# An antibody Fv against an NADPH-dependent FMN reductase-like domain-containing protein

Target (residues unprefixed): MVSKNQWIQLMHLRRYVMAETPLKVMGLSGSIGRASKNGMLVDLALSKAESKGADVIFWDLQEKPLPLVGEEGCWSNPIVKEFQELAASCDAFLVSSPEYHGTMSGVMKNTFDWVYENHVGGKVFGLMSTLGGMSNSNTLNHMRIMLRWLHANPVSQQLALGHVKEAFAEDGSLVDETMDQRLENLVDSVLKTAEMYRSS

Starting Fv (heavy chain H: and light chain L:, each numbered sequentially): VH: EVKLVESGGGLGQPGGSLRLSCATSGFHFQNFIMNWARQPPGKALEWLGFILDKQDGETTEYSASVKGRFTISRDNSQGILYLQMNTLRAEDSATYYCARDKGFLMAYWGQGTSVTVSS VL: DVLMTQTPLSLPVSLGDQASISCRFSQSMQDSNGNNQVEWYLQKSGQSPKLLIYKGSNRYSGVPDRFSGSGSGTDFTLKISRVEAEDLGVYYCFQSLDPVQTFGGGTKLEIK

Co-folded model of the target and the binder:
């Protein structure tokens, strides 16, 4: 049974406030498969954005793989065109890459090799990374360099998730409350910034 | 894309039971309030009840017409909403819809499943 | 208990006419933030309901601007400035101020 007071309280909470036109947010993982640990982080970030009123999309490379630039037929690949058009339709992005050899994965770099300023320029990004050991900001710094060339706008908040094998509870949530709050703050900043840009 | 598909409708007996399912995809099911509504043939829509999202405790609320007879539940791991209908009556004959909220609004609806309670 | 009355039950129109549908409540639908918790839905024959207006006056995404909602407190109106064939169907007001929610009785918008 839901009391009238509980119902009124839910109507006032930020998670139930609806913008007139929802923000559209794309999740991009630098790993293959939504169920990888890096994919789980992106999916959790999208879940938080969704609970705050955004319409969310996870681009799953297992279902819709992108060719390497230079492969035969890559310039006419219909999956690439679909990806570019979908990215162009979004207001913001939540992106995570595992750190391989001190930088983003090849999967992450190839994904961004396919988008240009007319797809992502001027748009808001929230950046994350995953690592098996202690976290650092190397991958995040390299993604910021790449995004600057694309004329994109990553927010200053970010999340580097170390010890990633132990980071998730069975329900997909983060076990570390501090990391969960940092993820929440990252998502909040992305949504707030994207709304400001759309409204100006 | 958000999808809602009701199933489990059919023929029921007065005093009997039926269980309806609403299979969902394209969104994080556990984050949303889910609703049931129905429409008897040729009559107005009737809201039946909701179940809150996981974070807010999955608490249910019901219309007076079904309270005590119908139970709403959810399986967050499978993304399935249920309506258990007990003590069926002829007036329960209707098309049954599930709906997902967006900011307390029933913005996404399934296609409906038909229930007929006869004799 | 919140009582609600939707009028008229049937509204015959010619294409291009203005249409007006009323919903009245036994108590104010305004919440503590000043928002009116009243929605309007359209159900076309053989289809699921579609949301048109939320919080009394805001058009939902993709709803044409010929639809407008107005009202405050206990009295709410849905107006269609120039009825088109695609607007025909049954309109419902809906209250969401109380956890136990209700649809109005419906208004069938149909051609004379």
């Amino acid at each position: 049974m839901v009391s009238k007071n509980q119902w009124i309280q839910l109507m006032h909470l930020r998670r139930y406030v609806m913008a007139e036109t929802p923000l559209k947010v794309m999740g991009l993982s630098g790993s293959i498969g939504r169920a990888s640990k890096n994919g789980m982080l992106v999916d959790l970030a999208l879940s938080k954005a969704e609970s705050k009123g955004a319409d969310v999309i996870f681009w799953d490379l297992q279902e819709k793989p992108l060719p390497l630039v230079g492969e035969e037929g890559c310039w006419s690949n219909p999956i690439v065109k679909e990806f570019q058009e979908l990215a162009a339709s979004c207001d913001a992005f939540l992106v995570s890459s595992p750190e391989y050899h001190g930088t983003m994965s090849g999967v992450m770099k190839n994904t961004f090799d396919w988008v240009y300023e007319n797809h992502v320029g001027g748009k808001v990004f929230g950046l994350m990374s995953t690592l098996g050991g202690m976290s650092n900001s190397n991958t995040l710094n390299h993604m910021r360099i790449m995004l600057r060339w694309l004329h994109a706008n990553p927010v200053s908040q970010q999340l580097a998730l170390g010890h990633v094998k132990e980071a998730f509870a069975e329900d997909g949530s983060l076990v570390d409350e501090t990391m969960d709050q940092r993820l929440e703050n990252l998502v909040d900043s992305v949504l707030k910034t994207a709304e400001m840009y759309r409204s100006s | 894309e958000v999808k809602l598909v009701e199933s489990g409708g059919g023929l029921g007996q007065p005093g009997g039971s039926l269980r309806l399912s609403c299979a969902t995809s394209g969104f994080h099911f556990q984050n949303f309030i889910m609703n049931w509504a129905r429409q008897p043939p040729g009559k107005a829509l009737e809201w039946l009840g909701f179940i809150l999202d996981k974070q807010d405790g999955e608490t249910t609320e019901y219309s007076a017409s079904v309270k005590g007879r119908f139970t709403i539940s959810r399986d967050n791991s499978q993304g399935i909403l249920y309506l258990q209908m007990n003590t069926l009556r002829a007036e329960d004959s209707a098309t049954y819809y599930c709906a997902r909220d967006k900011g307390f609004l029933m913005a996404y609806w399934g296609q409906g499943t038909s229930v007929t309670v006869s004799s | 208990d919140v009582l609600m009355t939707q009028t008229p039950l049937s509204l015959p129109v010619s294409l291009g006419d203005q249409a007006s549908i009323s919903c009245r409540f036994s108590q104010s639908m305004q919440d503590s933030n000043g928002n009116n918790q009243v929605e309007w839905y359209l159900q076309k024959s053989g289809q699921s309901p579609k949301l048109l207006i939320y919080k009394g006056s805001n058009r939902y995404s993709g709803v044409p601007d010929r639809f407008s909602g107005s009202g405050s407190g206990t009295d709410f109106t849905l107006k269609i400035s120039r009825v088109e064939a695609e607007d025909l169907g049954v309109y419902y007001c809906f209250q969401s101020l109380d956890p136990v929610q209700t649809f109005g009785g419906g208004t069938k918008l149909e051609i004379k």

All structures and substitution effects here are inferred from computer predictions, not measured.

## CDR-H1 and the helix from D43 to K52

The first candidate combines H:H28→R, H:Q55→E and L:S32→R. H:H28 hydrogen-bonds to the target's D43 and E50, H:Q55 rests on R15, and L:S32 grazes I8 and H12. With these substitutions, the binder may well be less avid, by prediction, and the starting design stays. H:R28 pairs with D43 but gives up E50, and L:R32 lies against I8. H:E55 pairs with K48 but sits near D180 and E184, whose repulsion may offset the gain.

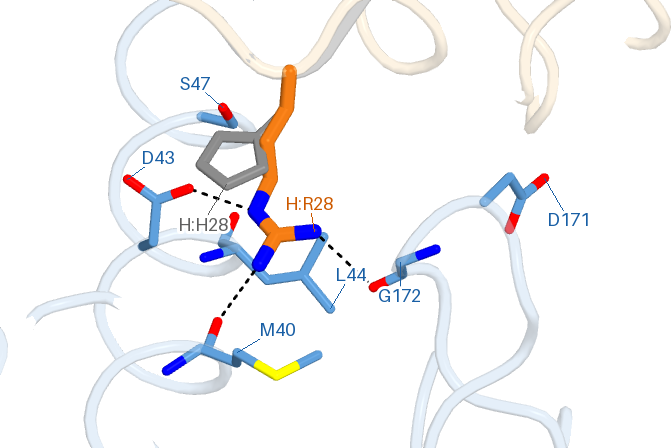
H:H28→R near D43, L44 and S47, with the old binder overlaid on the new pose, the old side chain gray, the new one orange and target residues blue. These views use one predicted model apiece and draw its polar contacts as dashes; some don't hold up in repeat predictions, and the text doesn't count them.

Next come H:N31→D, L:N33→E and L:Q37→Y, replacing residues that touch S47 and S51, H12, and M11, respectively. The trio probably improves predicted binding greatly, and becomes the best design so far. The pose shifts: H:D31 forms a salt bridge with K48, despite nearby E184, L:E33 forms one with R15, and L:Y37 stays on M11. Matching acids to the target's basic residues plausibly helps, though no substitution is isolated.

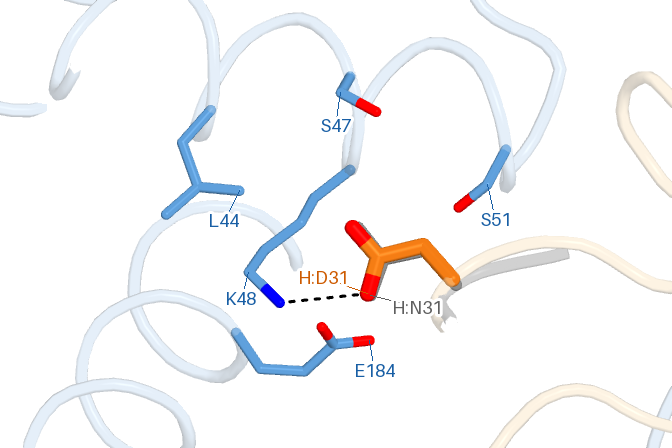
H:N31→D near S47, K48 and E184, with the old binder overlaid on the new pose.

On that design, H:Q30→H, H:F32→Q and H:D56→F replace a glutamine brushing S173 and D180, a ring on E50 and S51, and an aspartate against L10. The computed effect is unfavorable, and none is kept. H:H30 reaches the D171–S173 loop, H:Q32 hydrogen-bonds to S47, and H:F56 remains on L10. Lost aromatic packing at H:32 could be the cost.

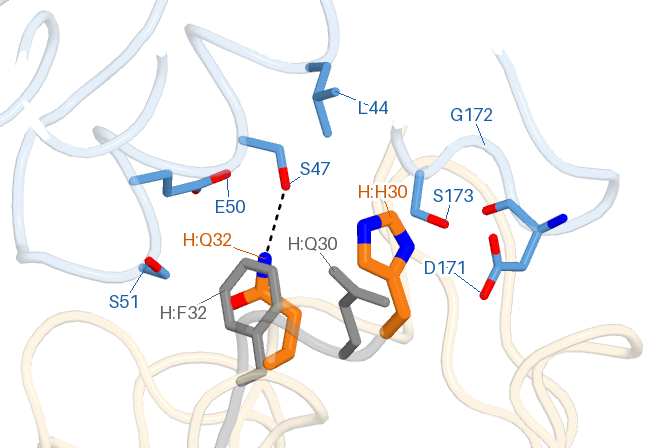
H:Q30→H and H:F32→Q with S47, E50, S51 and the D171–S173 loop.

H:F32→Q is then made alone, removing the same ring from E50 and S51. If it goes ahead, the best design so far is expected to remain the better binder. The glutamine touches S51 but not E50, suggesting that a broad, flat side chain covers this helix better than a flexible amide.

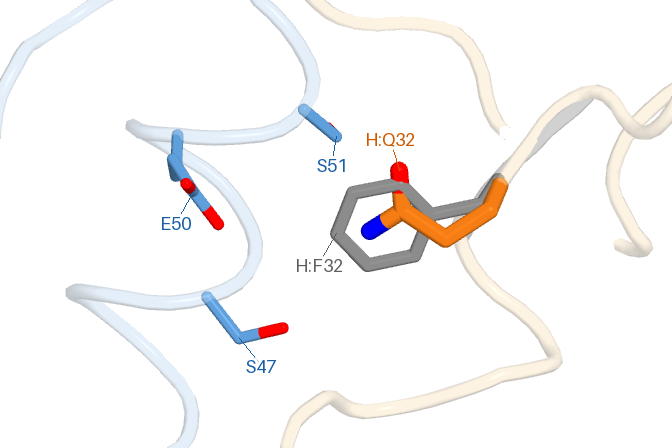
H:F32→Q beside S47, E50 and S51.

## CDR-H3 and the end of the helix

H:G103→P replaces a glycine that makes a backbone-to-backbone hydrogen bond with S51. Introducing it lowers predicted affinity, so glycine stays. Proline lies against S51, K52 and G53, but the hydrogen bond is gone. It has no backbone NH to donate and restricts the loop's shape, and either could explain the loss.

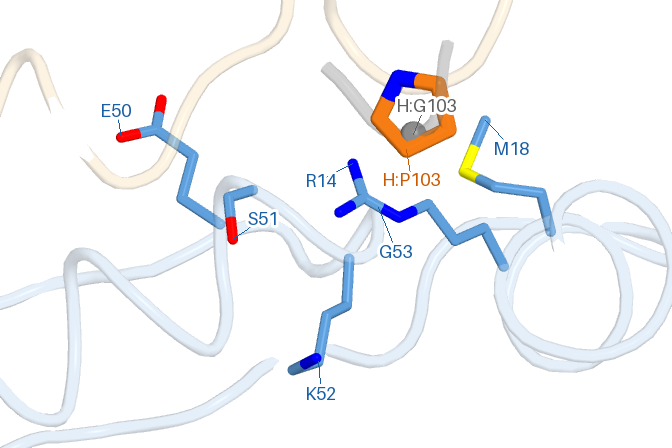
H:G103→P among R14, S51, K52 and G53.

Another candidate brings together H:Q55→Y, H:K102→Y and H:L105→V. H:Q55 now rests on E184, H:K102 touches G53 and pairs with D55, and H:L105 meets M18. With these, the modelled binder may well be far less avid, and they are dropped. No reliable pose emerges. Removing the charge opposite D55 is one suspect, but the substitutions cannot be separated.

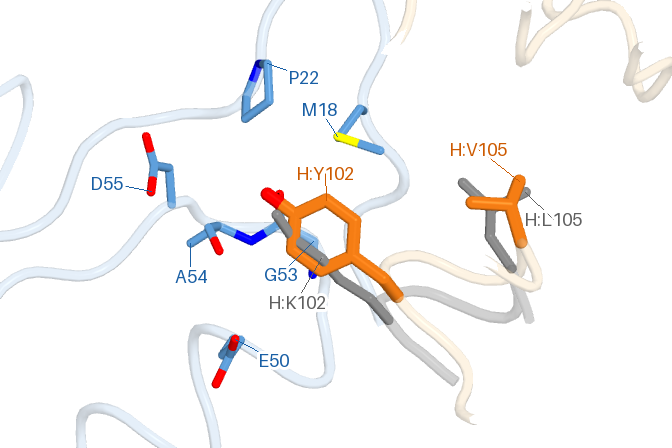
H:K102→Y and H:L105→V near M18, G53 and D55.

## The D171–S173 loop

H:Q30→F changes only the glutamine that skims S173 and D180. It probably improves binding, as modelled, and is carried forward. The ring settles against L44, D171, G172 and S173. H:H28 regains its hydrogen bond to D43 and H:K54 pairs with D171, while the L:E33–R15 salt bridge is lost. Phenylalanine seems to fill a space between helix and loop that glutamine leaves largely empty.

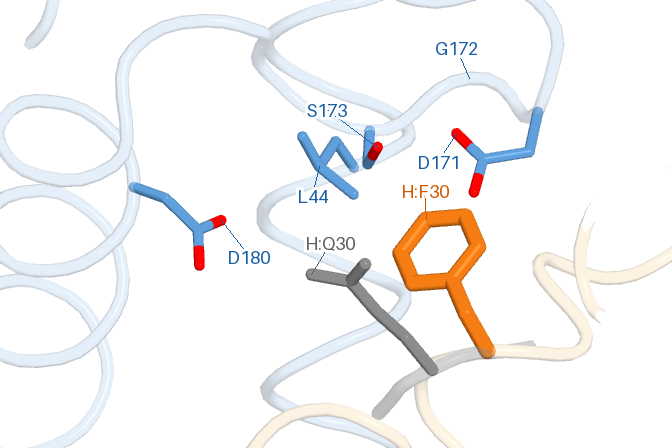
H:Q30→F with L44, D171, G172 and S173.

## Around R14 and R15

H:Q55→A, H:F104→Y and L:Y37→S follow. H:Q55 contacts Q181 and E184, H:F104 sits on W7, L10 and M11, and L:Y37 also touches M11. The predicted effect is favorable, and this becomes the best design so far. H:A55 still meets E184, while H:Y104 lies along M11, R14 and R15. L:S37 hydrogen-bonds to R15, L:D31 pairs with that arginine, and the H:G103 backbone engages R14. Shrinking L:37 may make room for this polar network, but the credit belongs to the set.

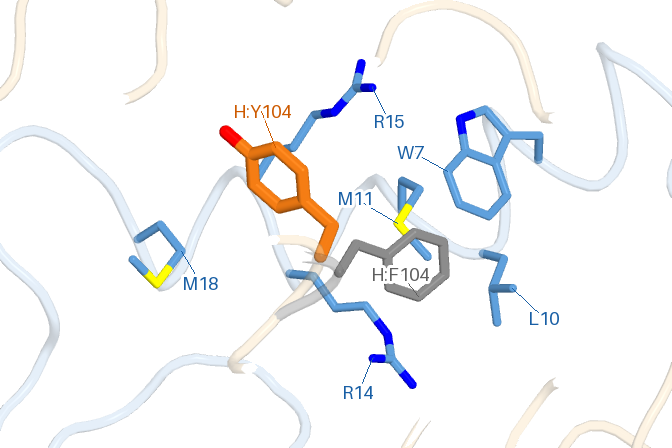
H:F104→Y with W7, L10, M11, R14 and R15.

The next candidate carries H:H28→S, H:Y104→W and L:Q101→R. H:H28 contacts D43, L44 and S47, H:Y104 has the seat just described, and L:Q101 touches W7. If these go ahead, the best design so far is expected to remain much the better binder. The model cannot place this Fv with confidence. Tryptophan may crowd the arginines, or an added positive charge may be unwelcome near this basic helix; there are no dependable contacts to tell us.

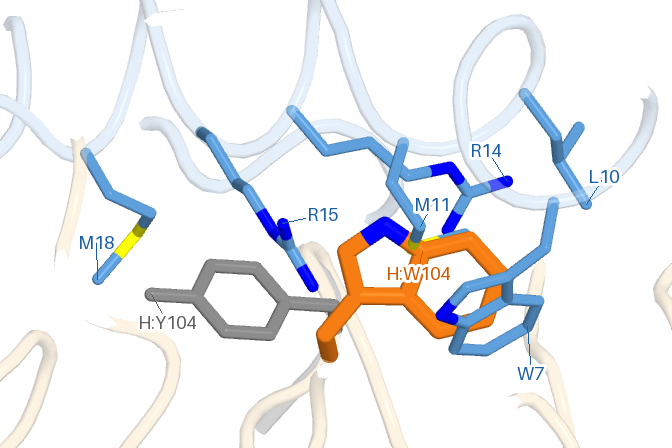
H:Y104→W near M11, R14 and R15, with the variant overlaid on the earlier pose.

H:F50→Y, H:G103→A and L:S96→Q alter a ring on V2 and W7, the glycine bonded to R14 and S51, and a serine whose backbone bonds to W7 and R15. Introducing them sharply lowers predicted affinity, and they are set aside. The pose is again uncertain. Each adds bulk at an existing contact, so crowding is a reasonable guess.

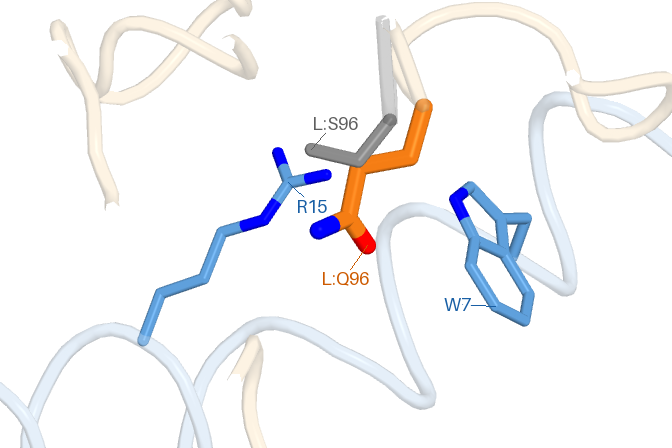
L:S96→Q near W7 and R15, with the variant overlaid on the earlier pose.

## M18 and the target's N-terminus

H:L105→N replaces a leucine that by now only brushes M18. With it, the binder may well hold the target far less avidly in the prediction, so leucine stays. Asparagine finds no stable target contact, the pose shifts, and H:T60 loses its backbone bond to M1. So faint an original contact hardly explains the drop; perhaps the leucine supports CDR-H3 or the pairing of the two chains.

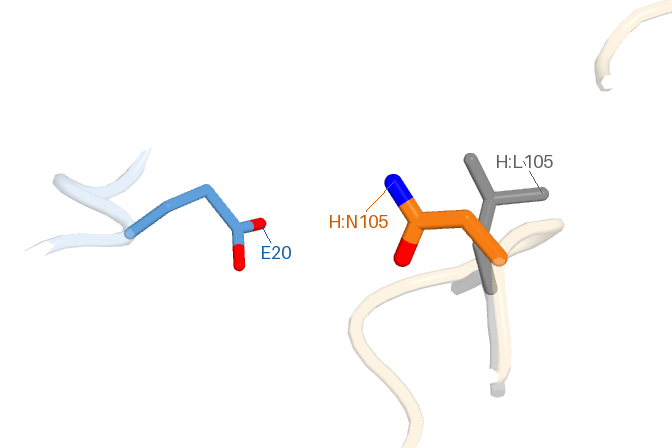
H:L105→N and the target's E20, with the old binder overlaid on the new pose.

H:L105→E is then combined with H:L52→Y and L:P99→F. Besides the leucine near M18, this replaces H:L52 on V2 and L10, and L:P99 on V2 and W7. The set probably impairs predicted binding severely and is not kept. No trustworthy pose results. The charge at H:105 could suffice, given the asparagine result, though larger rings may also crowd V2.

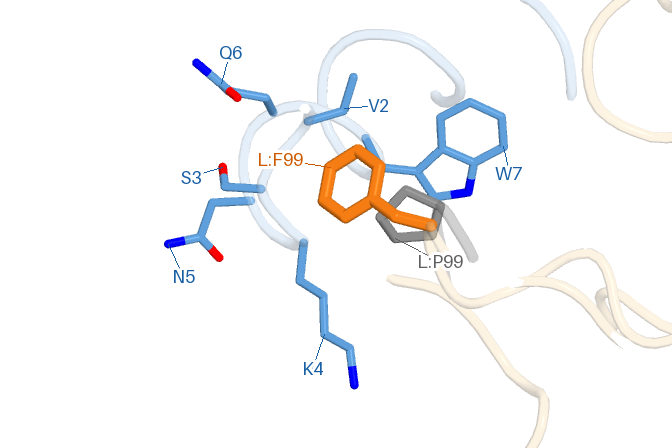
L:P99→F near V2, K4 and W7, with the variant overlaid on the earlier pose.

## The heavy-chain loops at R14

H:D56→Y replaces an aspartate that touches L10 and now forms a salt bridge with R14. The computed effect is unfavorable, so aspartate stays. Tyrosine keeps the L10 contact but loses the ion pair, which is the likely cost here. The earlier phenylalanine likewise reached only L10, so neither ring appears to offer anything new.

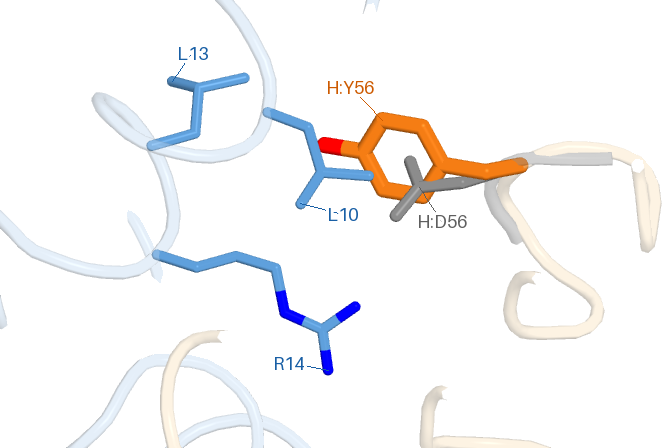
H:D56→Y beside L10, L13 and R14.

H:G103→N returns to the glycine whose backbone bonds to R14 and S51. If it goes ahead, the best design so far is expected to stay far ahead as a binder. Asparagine keeps the S51 bond and presses against R14, M18 and K52, but the R14 hydrogen bond disappears and H:Y104 leaves R15. Taken with proline and alanine, this suggests a gap between the helices too tight for a side chain.

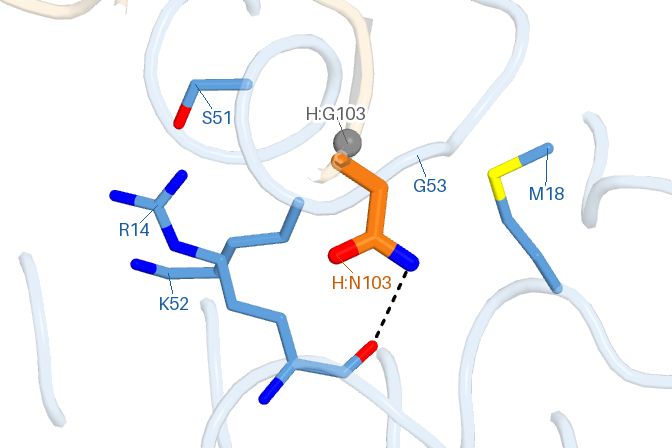
H:G103→N among R14, M18, S51 and K52.

## The edges of the interface

H:F30→Y, L:N58→P and L:P99→A change the ring against L44 and D171–S173, an asparagine that bonds to the A19 backbone and touches E20, and the proline on V2 and W7. Introducing them greatly lowers predicted affinity, and they are discarded. Without a credible pose the cause is unclear, though moving prolines into and out of loops could reshape both light-chain contacts.

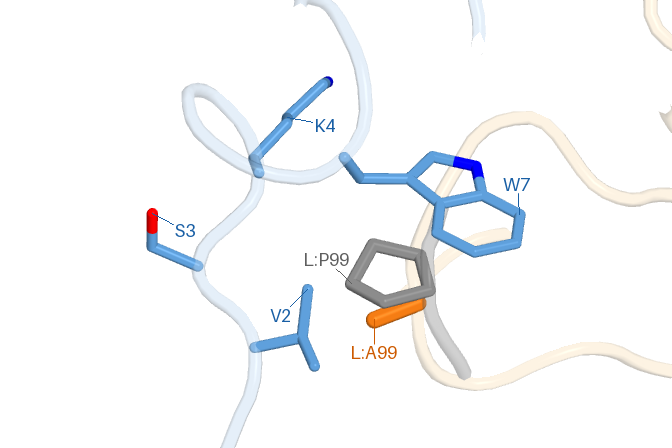
L:P99→A near V2, K4 and W7, with the variant overlaid on the earlier pose.

## What the target asks of a binder

The best design overall carries H:Q30→F, H:N31→D, H:Q55→A, H:F104→Y, L:N33→E and L:Q37→S. It has a confidently modelled interface and is predicted to bind far better than the start.

Its sequence: VH: EVKLVESGGGLGQPGGSLRLSCATSGFHFFDFIMNWARQPPGKALEWLGFILDKADGETTEYSASVKGRFTISRDNSQGILYLQMNTLRAEDSATYYCARDKGYLMAYWGQGTSVTVSS VL: DVLMTQTPLSLPVSLGDQASISCRFSQSMQDSEGNNSVEWYLQKSGQSPKLLIYKGSNRYSGVPDRFSGSGSGTDFTLKISRVEAEDLGVYYCFQSLDPVQTFGGGTKLEIK

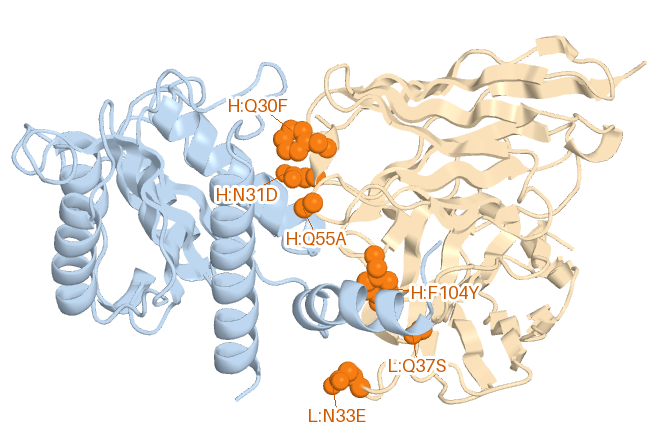
The whole final complex, with the target pale blue, the binder pale orange and side chains that differ from the start as orange spheres.

The predictions favor phenylalanine at H:30, between L44 and the D171–S173 loop, and at H:32, over E50 and S51. They also favor glycine at H:103 and leucine at H:105, despite the leucine's minimal target contact. Single substitutions support each of these, along with aspartate at H:56 opposite R14.

The remaining preferences rest on combined substitutions or modelled contacts. Acids face the target's basic residues: H:D31 at K48, H:D53 and H:D101 at R14, L:D31 at R15, and L:D98 at K4. In return, H:R100 and H:K102 meet E50 and D55. H:Y104 and the small, polar L:S37 sit by R15, while H:F50, H:L52 and L:P99 cover the nonpolar patch of V2, W7 and L10.

The predictions argue against a side chain at H:103, a polar residue at H:105, glutamine at H:32, or trading the H:56 charge for a ring. Added bulk is best supported where it fills open space, as at H:30, without displacing a backbone hydrogen bond or a charge pair.